An antibody Fv against a loop surface of alanine racemase

The binder covered a surface made of loops on a gammaproteobacterial alanine racemase, whose sequence here may be one domain of the enzyme. Acidic and basic side chains lay across this surface, mixed with prolines and other hydrophobic residues. Every structure and every effect on binding described here came from computational prediction, and none was measured.

Target sequence: MAGIATEDSICSGHDGFPPRKAVEGDASFIINGIPAHVDGMAWDFHSKPDNPPHNGVGIGEGSFFINGKPACLIGSPVSCGSVIATGDESFNIAG

Starting design: VH: QVQLKESGPGLVAPSQSLSITCTVSGFSLTDNNVSWIRQPPGKGLEWLGVIWFAGDADYNSAFLSRLSISKDNSKSQVFLKMNSLQTDDTAIYYCVRLLRRRLDVWGAGTTVTVSS VL: DVLMTQTPLSLPVSLGDQASISCRSSQSLELSEDTYYLEWYLQKPGQSPQLLIYKASNRFSGVPDRFSGSGSGTDFTLKINRVEAEDLGLYYCFQVVQLPLTFGGGTKLEIK

Predicted complex (target, then binder):
Amino acid sequence: MAGIATEDSICSGHDGFPPRKAVEGDASFIINGIPAHVDGMAWDFHSKPDNPPHNGVGIGEGSFFINGKPACLIGSPVSCGSVIATGDESFNIAG
Amino acid sequence: QVQLKESGPGLVAPSQSLSITCTVSGFSLTDNNVSWIRQPPGKGLEWLGVIWFAGDADYNSAFLSRLSISKDNSKSQVFLKMNSLQTDDTAIYYCVRLLRRRLDVWGAGTTVTVSS
Amino acid sequence: DVLMTQTPLSLPVSLGDQASISCRSSQSLELSEDTYYLEWYLQKPGQSPQLLIYKASNRFSGVPDRFSGSGSGTDFTLKINRVEAEDLGLYYCFQVVQLPLTFGGGTKLEIK
């Protein structure tokens, strides 16, 4: 069981790149006033010295679907190599 | 309510440094990002850079060698420093909240004139 | 850098007319599936810019429904269905897919 990711979720960062927030959520599925974050949704840029900035998308792999796409959870990967570190722990989904 | 307020020197001599303070209220710098944008007289908008909630910054490459953005989370202040000012750096300077890739709340701006 | 090209530079209208402003980017503004990170801002005389449209077609809170955004890929349009006096000013498109973030050159909406 893991909490659902939202458009306010923060990632772990990766390989020295700092943490960032999700920038998208599905406005049709709102948890405690915040839209849920689903597969393929975008995150903010991050960079570090001597490395180009890059983007990432959340990767939903579970069985709970919102508008045909799997929800992202705390612990779900971001395509850049981060993991989703925060979300809404009041709404839990079996992974 | 969310507000940002710029405070700057007004007039600066060429070759000197610019320092502007942005004081924010209604939101926390530990959770939010702030961008700097300027507008030279009669010209368009130019993005200068951003300070992220995590404390790191990114800059427009055109300004990278002379621009620094920093913050003090406990004072709710963001700082812009620009070295080696020239007359074409005359502009209105804005601090703006960057939320989910949107510039959703703008300061009123502070005018900086670079003149001898 | 992503180059943002706006046309026209100046758009004279009569009140009540439909206005249309074009923005073209030098590369796709798609970040996630069918989601284009193109924004529109209005700067009224003597004021700071204000957000009108985000993600190409979403009206920001409080923006009247006479404003609409459309487009995909590299070609985007802002339309104002019935221009009112309060709509006059400078319009900017803005891309938020890639650093540095870049504005279009602006379009002045003015009474002819």

Residues are numbered sequentially along each chain, not by an antibody scheme. The heavy chain faced target Glu7, Asp8, Ile10, the stretch from Pro18 to Val23 and the loop around Asp44. The light chain met target Glu24, Ala42, Pro53 and Lys69, and both chains reached Phe45 and Asn55. Each variant was compared with the template, the best design up to that point.

The first mutation was heavy-chain Asp56→Lys in CDR-H2, where the aspartate packed on target Pro18 and formed a salt bridge with Arg20. The charge reversal was predicted to be tolerated, with no gain, so the template stayed. The lysine lay against target Lys48 instead, and heavy-chain Trp52 and Phe53 lost some packing. The original bridge was apparently dispensable, perhaps because heavy-chain Asp58 also paired with Arg20.

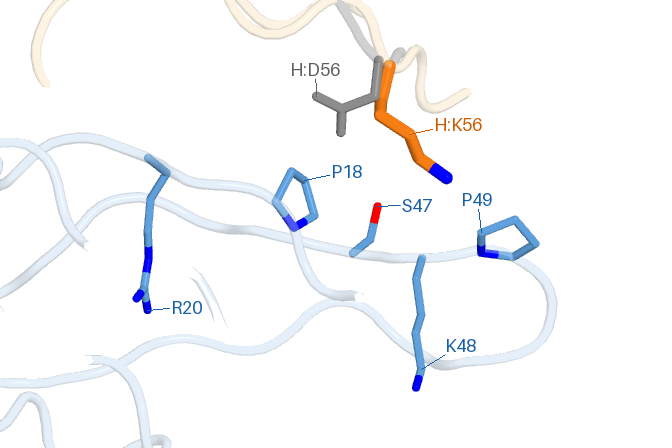
Heavy-chain Asp56→Lys with target Pro18, Arg20 and Lys48; in the close-ups the old side chain is gray, the new one orange and target residues blue. Each close-up shows one of several predicted models, with close polar atoms joined by dashes; the description keeps to bonds found in a majority of the models.

Heavy-chain Trp52→Tyr changed a CDR-H2 ring that rested on target Arg20, Asp44 and Phe45. Predicted affinity was about the same, and tryptophan was retained. The tyrosine reached only Arg20, and heavy-chain Asp58 lost its salt bridge to that residue. A new hydrogen bond from heavy-chain Asn33 to target Asp44 may have offset these losses.

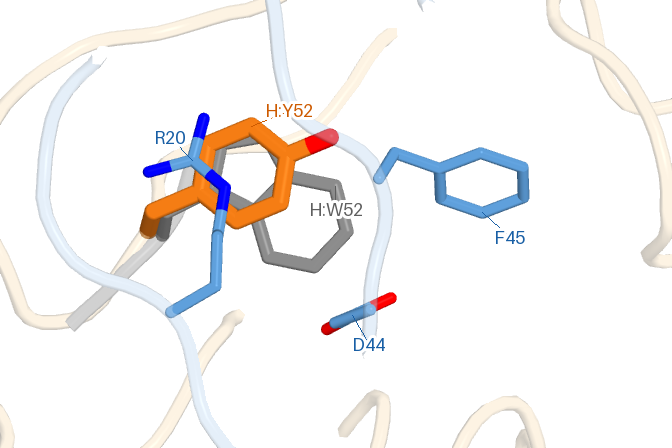
Heavy-chain Trp52→Tyr with target Arg20, Asp44 and Phe45.

In CDR-H3, heavy-chain Arg100→His replaced a residue that packed on target Glu7 and Val23 and made salt bridges with Glu7 and Asp8. The variant was level with the template by the score and was set aside. Histidine kept the packing and hydrogen-bonded to Asp8 and the Glu7 backbone, although heavy-chain Phe53 slipped off target Lys21. Hydrogen bonds seemed able to stand in for the charge pairs.

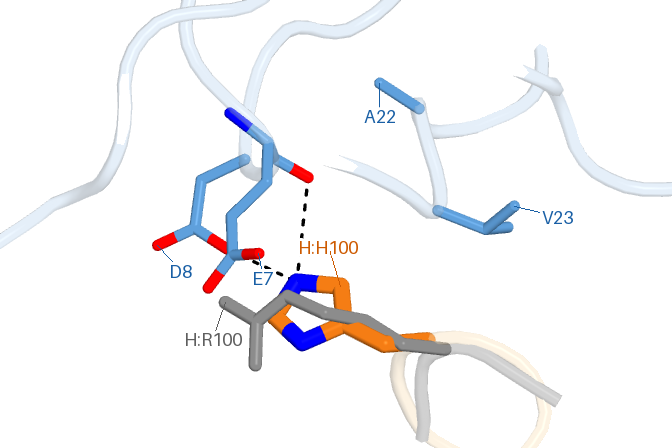
Heavy-chain Arg100→His with target Glu7, Asp8 and Val23.

Heavy-chain Leu99→Ala shortened the adjacent CDR-H3 residue, which had no steady contact with the target. This was expected neither to help nor to hurt, and leucine stayed. Alanine made no steady contact either, suggesting that this side chain mattered little to the interface.

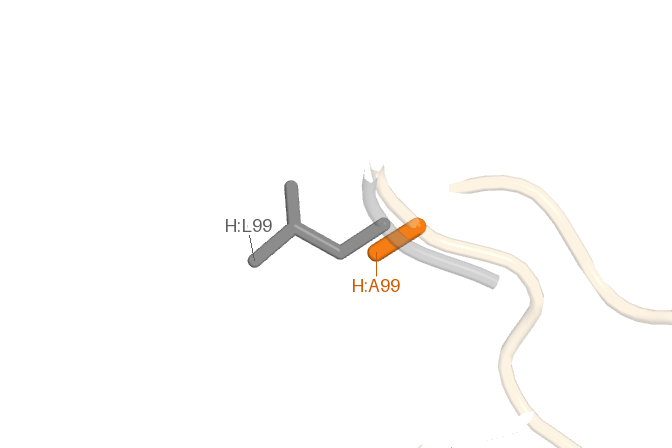
Heavy-chain Leu99→Ala, with no target residue close enough to be drawn.

Heavy-chain Asp31→Phe altered a CDR-H1 residue whose link to the target was a backbone hydrogen bond to Lys21. Predicted affinity hardly moved, and the mutation was not kept. The bond survived, and the ring packed on target Asp8, Ile10 and Lys21. Covering charged groups with a nonpolar ring may have cost as much as the added packing returned.

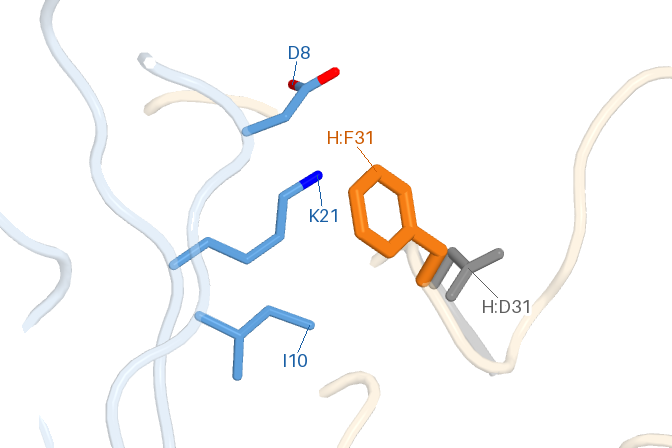
Heavy-chain Asp31→Phe with target Asp8, Ile10 and Lys21.

Light-chain Leu31→His put a polar ring in CDR-L1, where leucine packed on target Ala42 and Asn55. It was predicted to be tolerated but no better, leaving the template unchanged. Histidine stayed on Ala42 and hydrogen-bonded to Asn55. Light-chain Tyr37 shifted its packing from target Glu24 to Ala42, light-chain Ser32 lost its bond to Glu24, and heavy-chain Arg101 lost packing on target Asp44. Gains and losses plausibly cancelled.

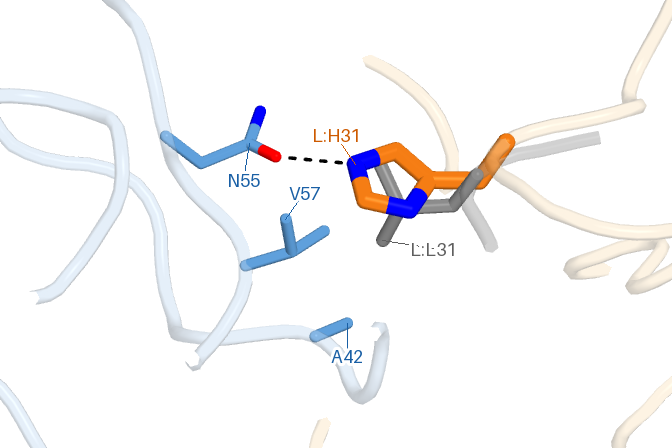
Light-chain Leu31→His with target Ala42, Asn55 and Val57.

Heavy-chain Asn33→Lys lengthened a CDR-H1 side chain that only grazed target Asp44. The variant was inferior by the score and was dropped. The lysine did form a salt bridge with Asp44, so the contacts alone did not explain the result. One possibility is that heavy-chain Arg101 already paired with this aspartate, making another positive charge costly to bury nearby.

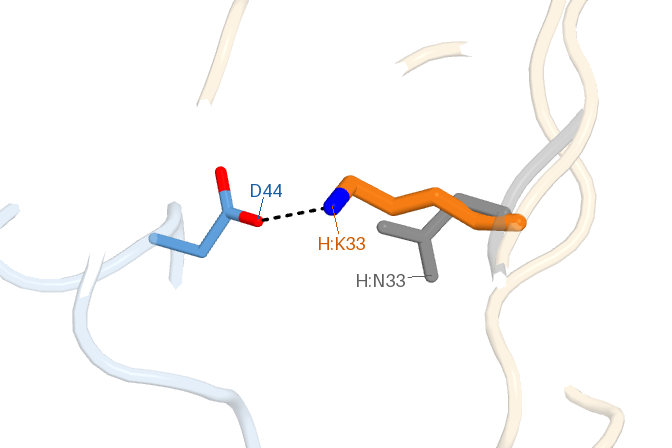
Heavy-chain Asn33→Lys with target Asp44.

Heavy-chain Arg100→Lys returned to the arginine that lay on target Val23 and bridged to Glu7 and Asp8. Predicted affinity was essentially unchanged, so arginine remained. Lysine preserved the packing and the Asp8 salt bridge, and hydrogen-bonded to the Glu7 backbone. Like histidine, it still engaged both acidic residues, which probably sufficed.

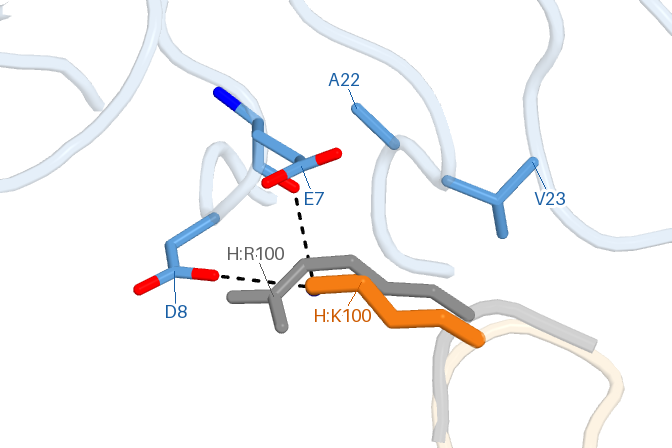
Heavy-chain Arg100→Lys with target Glu7, Asp8 and Val23.

Heavy-chain Arg100→Asn placed a short, neutral amide at the same site by target Glu7, Asp8 and Val23. This mutation was predicted to be damaging and was discarded. Asparagine touched only Val23. Taken with histidine and lysine, it suggested that the position needed a donor able to reach the acidic pair, whether through salt bridges or hydrogen bonds.

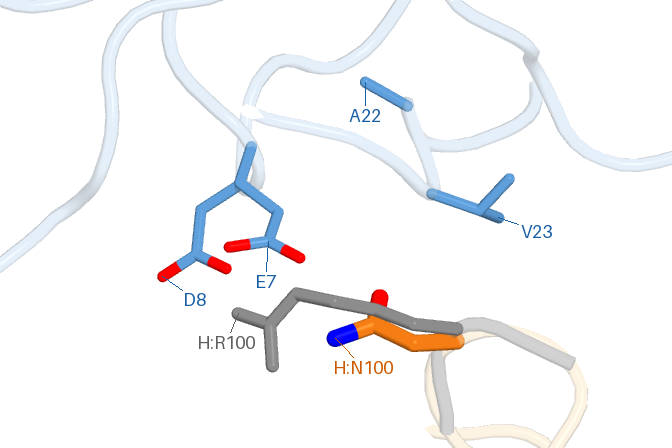
Heavy-chain Arg100→Asn with target Glu7, Asp8 and Val23.

Heavy-chain Asp56→Glu extended the acid that touched target Pro18 and paired with Arg20. The score did not separate it from the template, which stood. Glutamate kept both interactions, while heavy-chain Asp58 lost its own bridge to Arg20. Since lysine had also been tolerated, neither charge nor length appeared critical here.

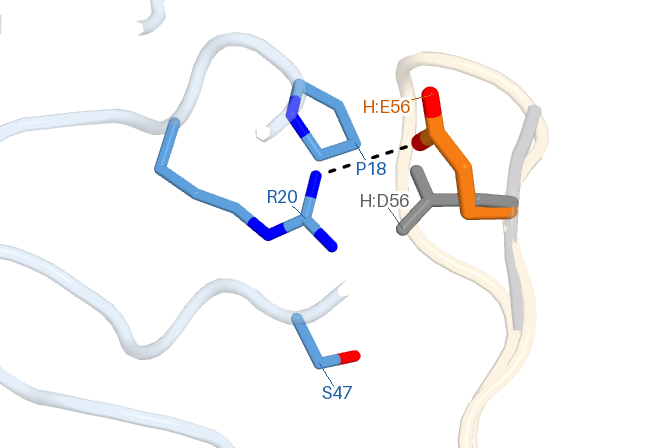
Heavy-chain Asp56→Glu with target Pro18, Arg20 and Ser47.

Heavy-chain Ala54→Val enlarged a CDR-H2 residue that just brushed target Pro18, Pro19 and Arg20. Predicted affinity was higher, and this variant became the template. Valine packed on Pro19, taking over a contact previously made by heavy-chain Phe53. A proline ring offers a nonpolar face, which a side chain larger than alanine probably covered better.

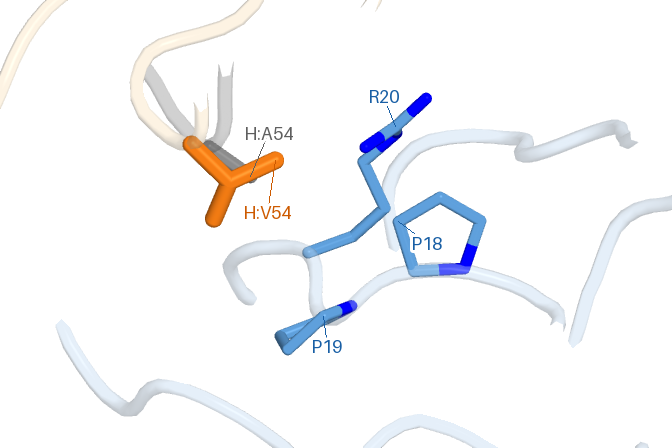
Heavy-chain Ala54→Val with target Pro18, Pro19 and Arg20.

On that template, light-chain Val96→Asn changed a CDR-L3 residue that made only glancing contact with target Phe45. The mutation was predicted to be advantageous and was carried forward with heavy-chain Val54. Asparagine was just as marginal a contact, but Phe45 gained packing from heavy-chain Asp58 and lost it from heavy-chain Arg101. The benefit may have come indirectly from a resettling of the loops; the contacts gave no clear explanation.

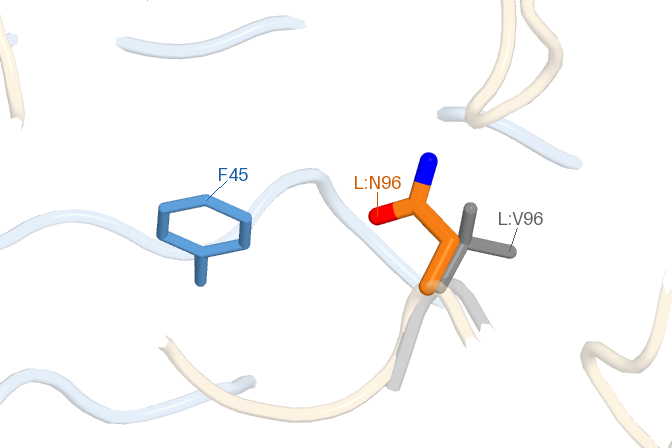
Light-chain Val96→Asn with target Phe45.

Light-chain Tyr37→Lys replaced a CDR-L1 ring that, in the new template, packed on target Val23 and Glu24 and hydrogen-bonded to Glu24. Predicted affinity was far lower, and tyrosine stayed. Despite the nearby acid, lysine found no steady contact. Light-chain Glu33 also lost its bridge to target Lys69, and target Phe45 went back from heavy-chain Asp58 to Arg101. The ring probably supplied a flat surface and a well-placed hydroxyl that a flexible cation could not reproduce.

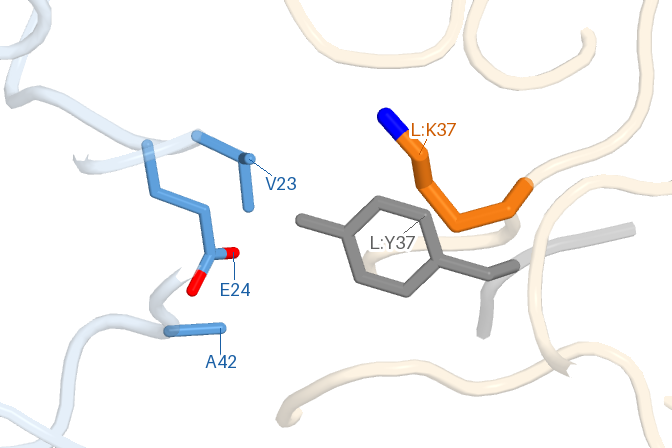
Light-chain Tyr37→Lys with target Val23, Glu24 and Ala42.

Light-chain Glu33→Tyr, also in CDR-L1, replaced the salt-bridge partner of target Lys69. It was predicted to be neutral and was not adopted. The tyrosine scarcely reached Lys69, which suggested that the bridge contributed little, as is common for ion pairs exposed to water.

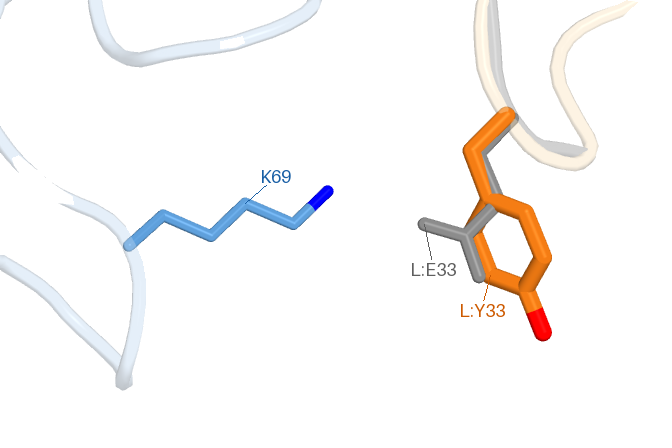
Light-chain Glu33→Tyr with target Lys69.

Heavy-chain Arg101→Pro changed a well-connected CDR-H3 residue. The arginine packed on target Val23 and Asp44, formed a salt bridge with Asp44, and hydrogen-bonded to Asn55 and the Trp43 backbone. The mutation was expected to hurt and was rejected. Proline kept only the Val23 contact, and heavy-chain Asp58 left target Phe45. A new bond from light-chain Lys55 to the Val23 backbone did not compensate. Loss of the polar network was the likely cause, though proline may also have strained the loop.

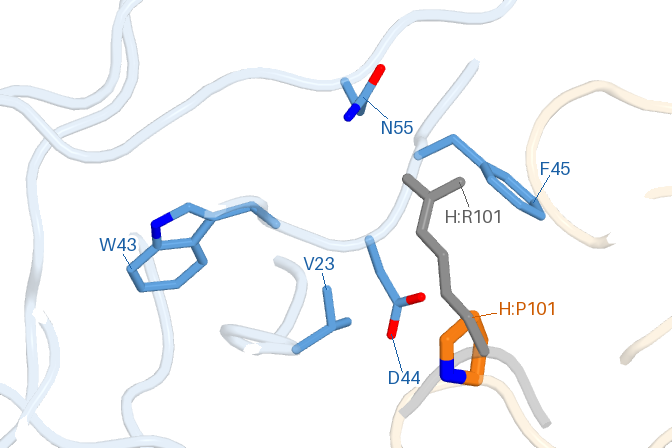
Heavy-chain Arg101→Pro with target Val23, Trp43, Asp44 and Asn55.

Heavy-chain Val54→Phe further enlarged the residue packing on target Pro19. Predicted affinity was similar to the template's, so valine was kept. Phenylalanine covered Pro18 as well as Pro19. Either side chain apparently gave the nonpolar contact that alanine had barely made, with no further return on the extra bulk.

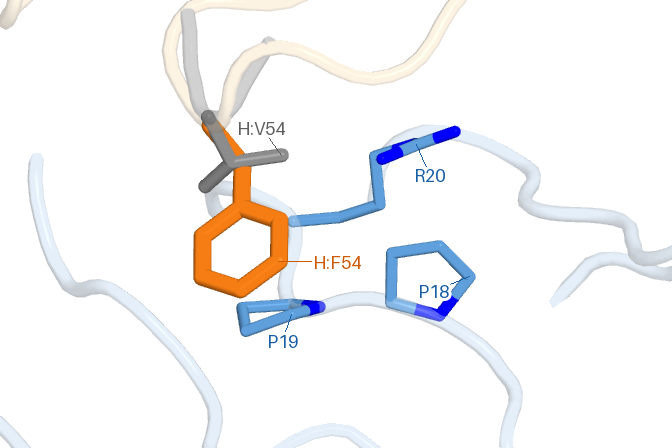
Heavy-chain Val54→Phe with target Pro18, Pro19 and Arg20.

Light-chain Leu101→Ile moved the branch point of a CDR-L3 residue that by then touched target Phe45 only lightly. The change was predicted to be tolerated without benefit, and leucine remained. Isoleucine had no steady target contact, so the leucine's faint one probably counted for little.

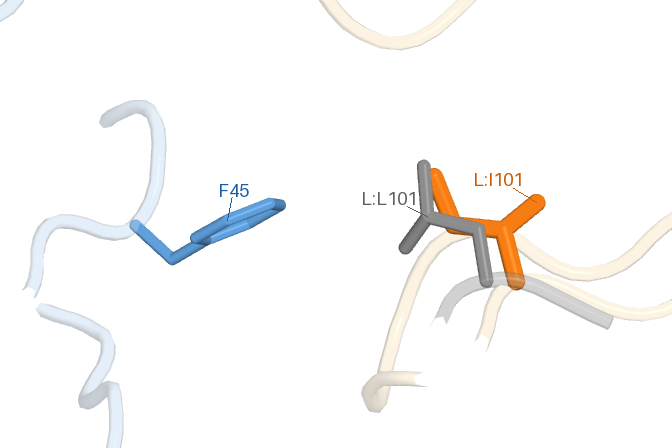
Light-chain Leu101→Ile with target Phe45.

The best design overall carried heavy-chain Ala54→Val and light-chain Val96→Asn. It was far superior to the starting design by the score, and its interface was predicted with confidence.

Final design: VH: QVQLKESGPGLVAPSQSLSITCTVSGFSLTDNNVSWIRQPPGKGLEWLGVIWFVGDADYNSAFLSRLSISKDNSKSQVFLKMNSLQTDDTAIYYCVRLLRRRLDVWGAGTTVTVSS VL: DVLMTQTPLSLPVSLGDQASISCRSSQSLELSEDTYYLEWYLQKPGQSPQLLIYKASNRFSGVPDRFSGSGSGTDFTLKINRVEAEDLGLYYCFQNVQLPLTFGGGTKLEIK

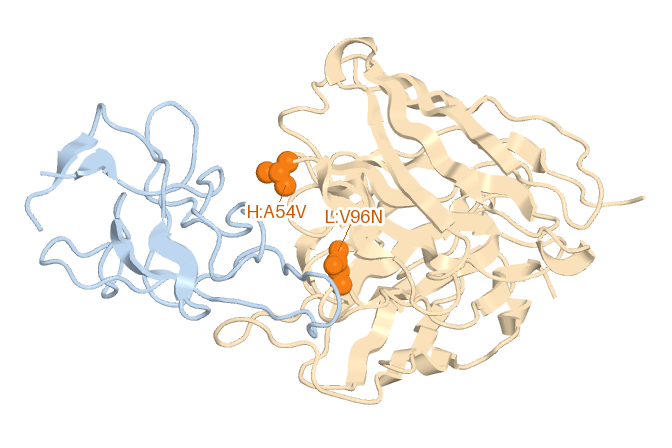
The final complex, with the target pale blue, the binder pale orange and the side chains that differ from the start as orange spheres.

The predictions favored a binder that held the target through light-chain Tyr37 and heavy-chain positions 100 and 101. Tyrosine suited target Val23 and Glu24 by combining packing with a hydrogen bond. Heavy-chain position 100 needed a donor that reached target Glu7 and Asp8, with arginine, lysine and histidine all serving. Arginine at heavy-chain 101 tied together target Trp43, Asp44 and Asn55. Target Pro19 was best met by a hydrophobic side chain at heavy-chain 54, where valine was enough, and asparagine was preferred to valine at light-chain 96 for reasons that remained unclear. Heavy-chain Phe53 and Asp58 and light-chain Leu99 also made contacts but were never varied.

The substitutions to avoid, by these predictions, were above all lysine at light-chain 37, and also asparagine at heavy-chain 100, proline at heavy-chain 101 and lysine at heavy-chain 33 beside the already paired target Asp44. Heavy-chain positions 31, 52, 56 and 99 and light-chain positions 31, 33 and 101 accepted the changes tried without gain. On this surface the predictions favored keeping the established anchors and adding modest nonpolar contact at Pro19, while an extra salt bridge or aromatic ring did not by itself raise predicted affinity.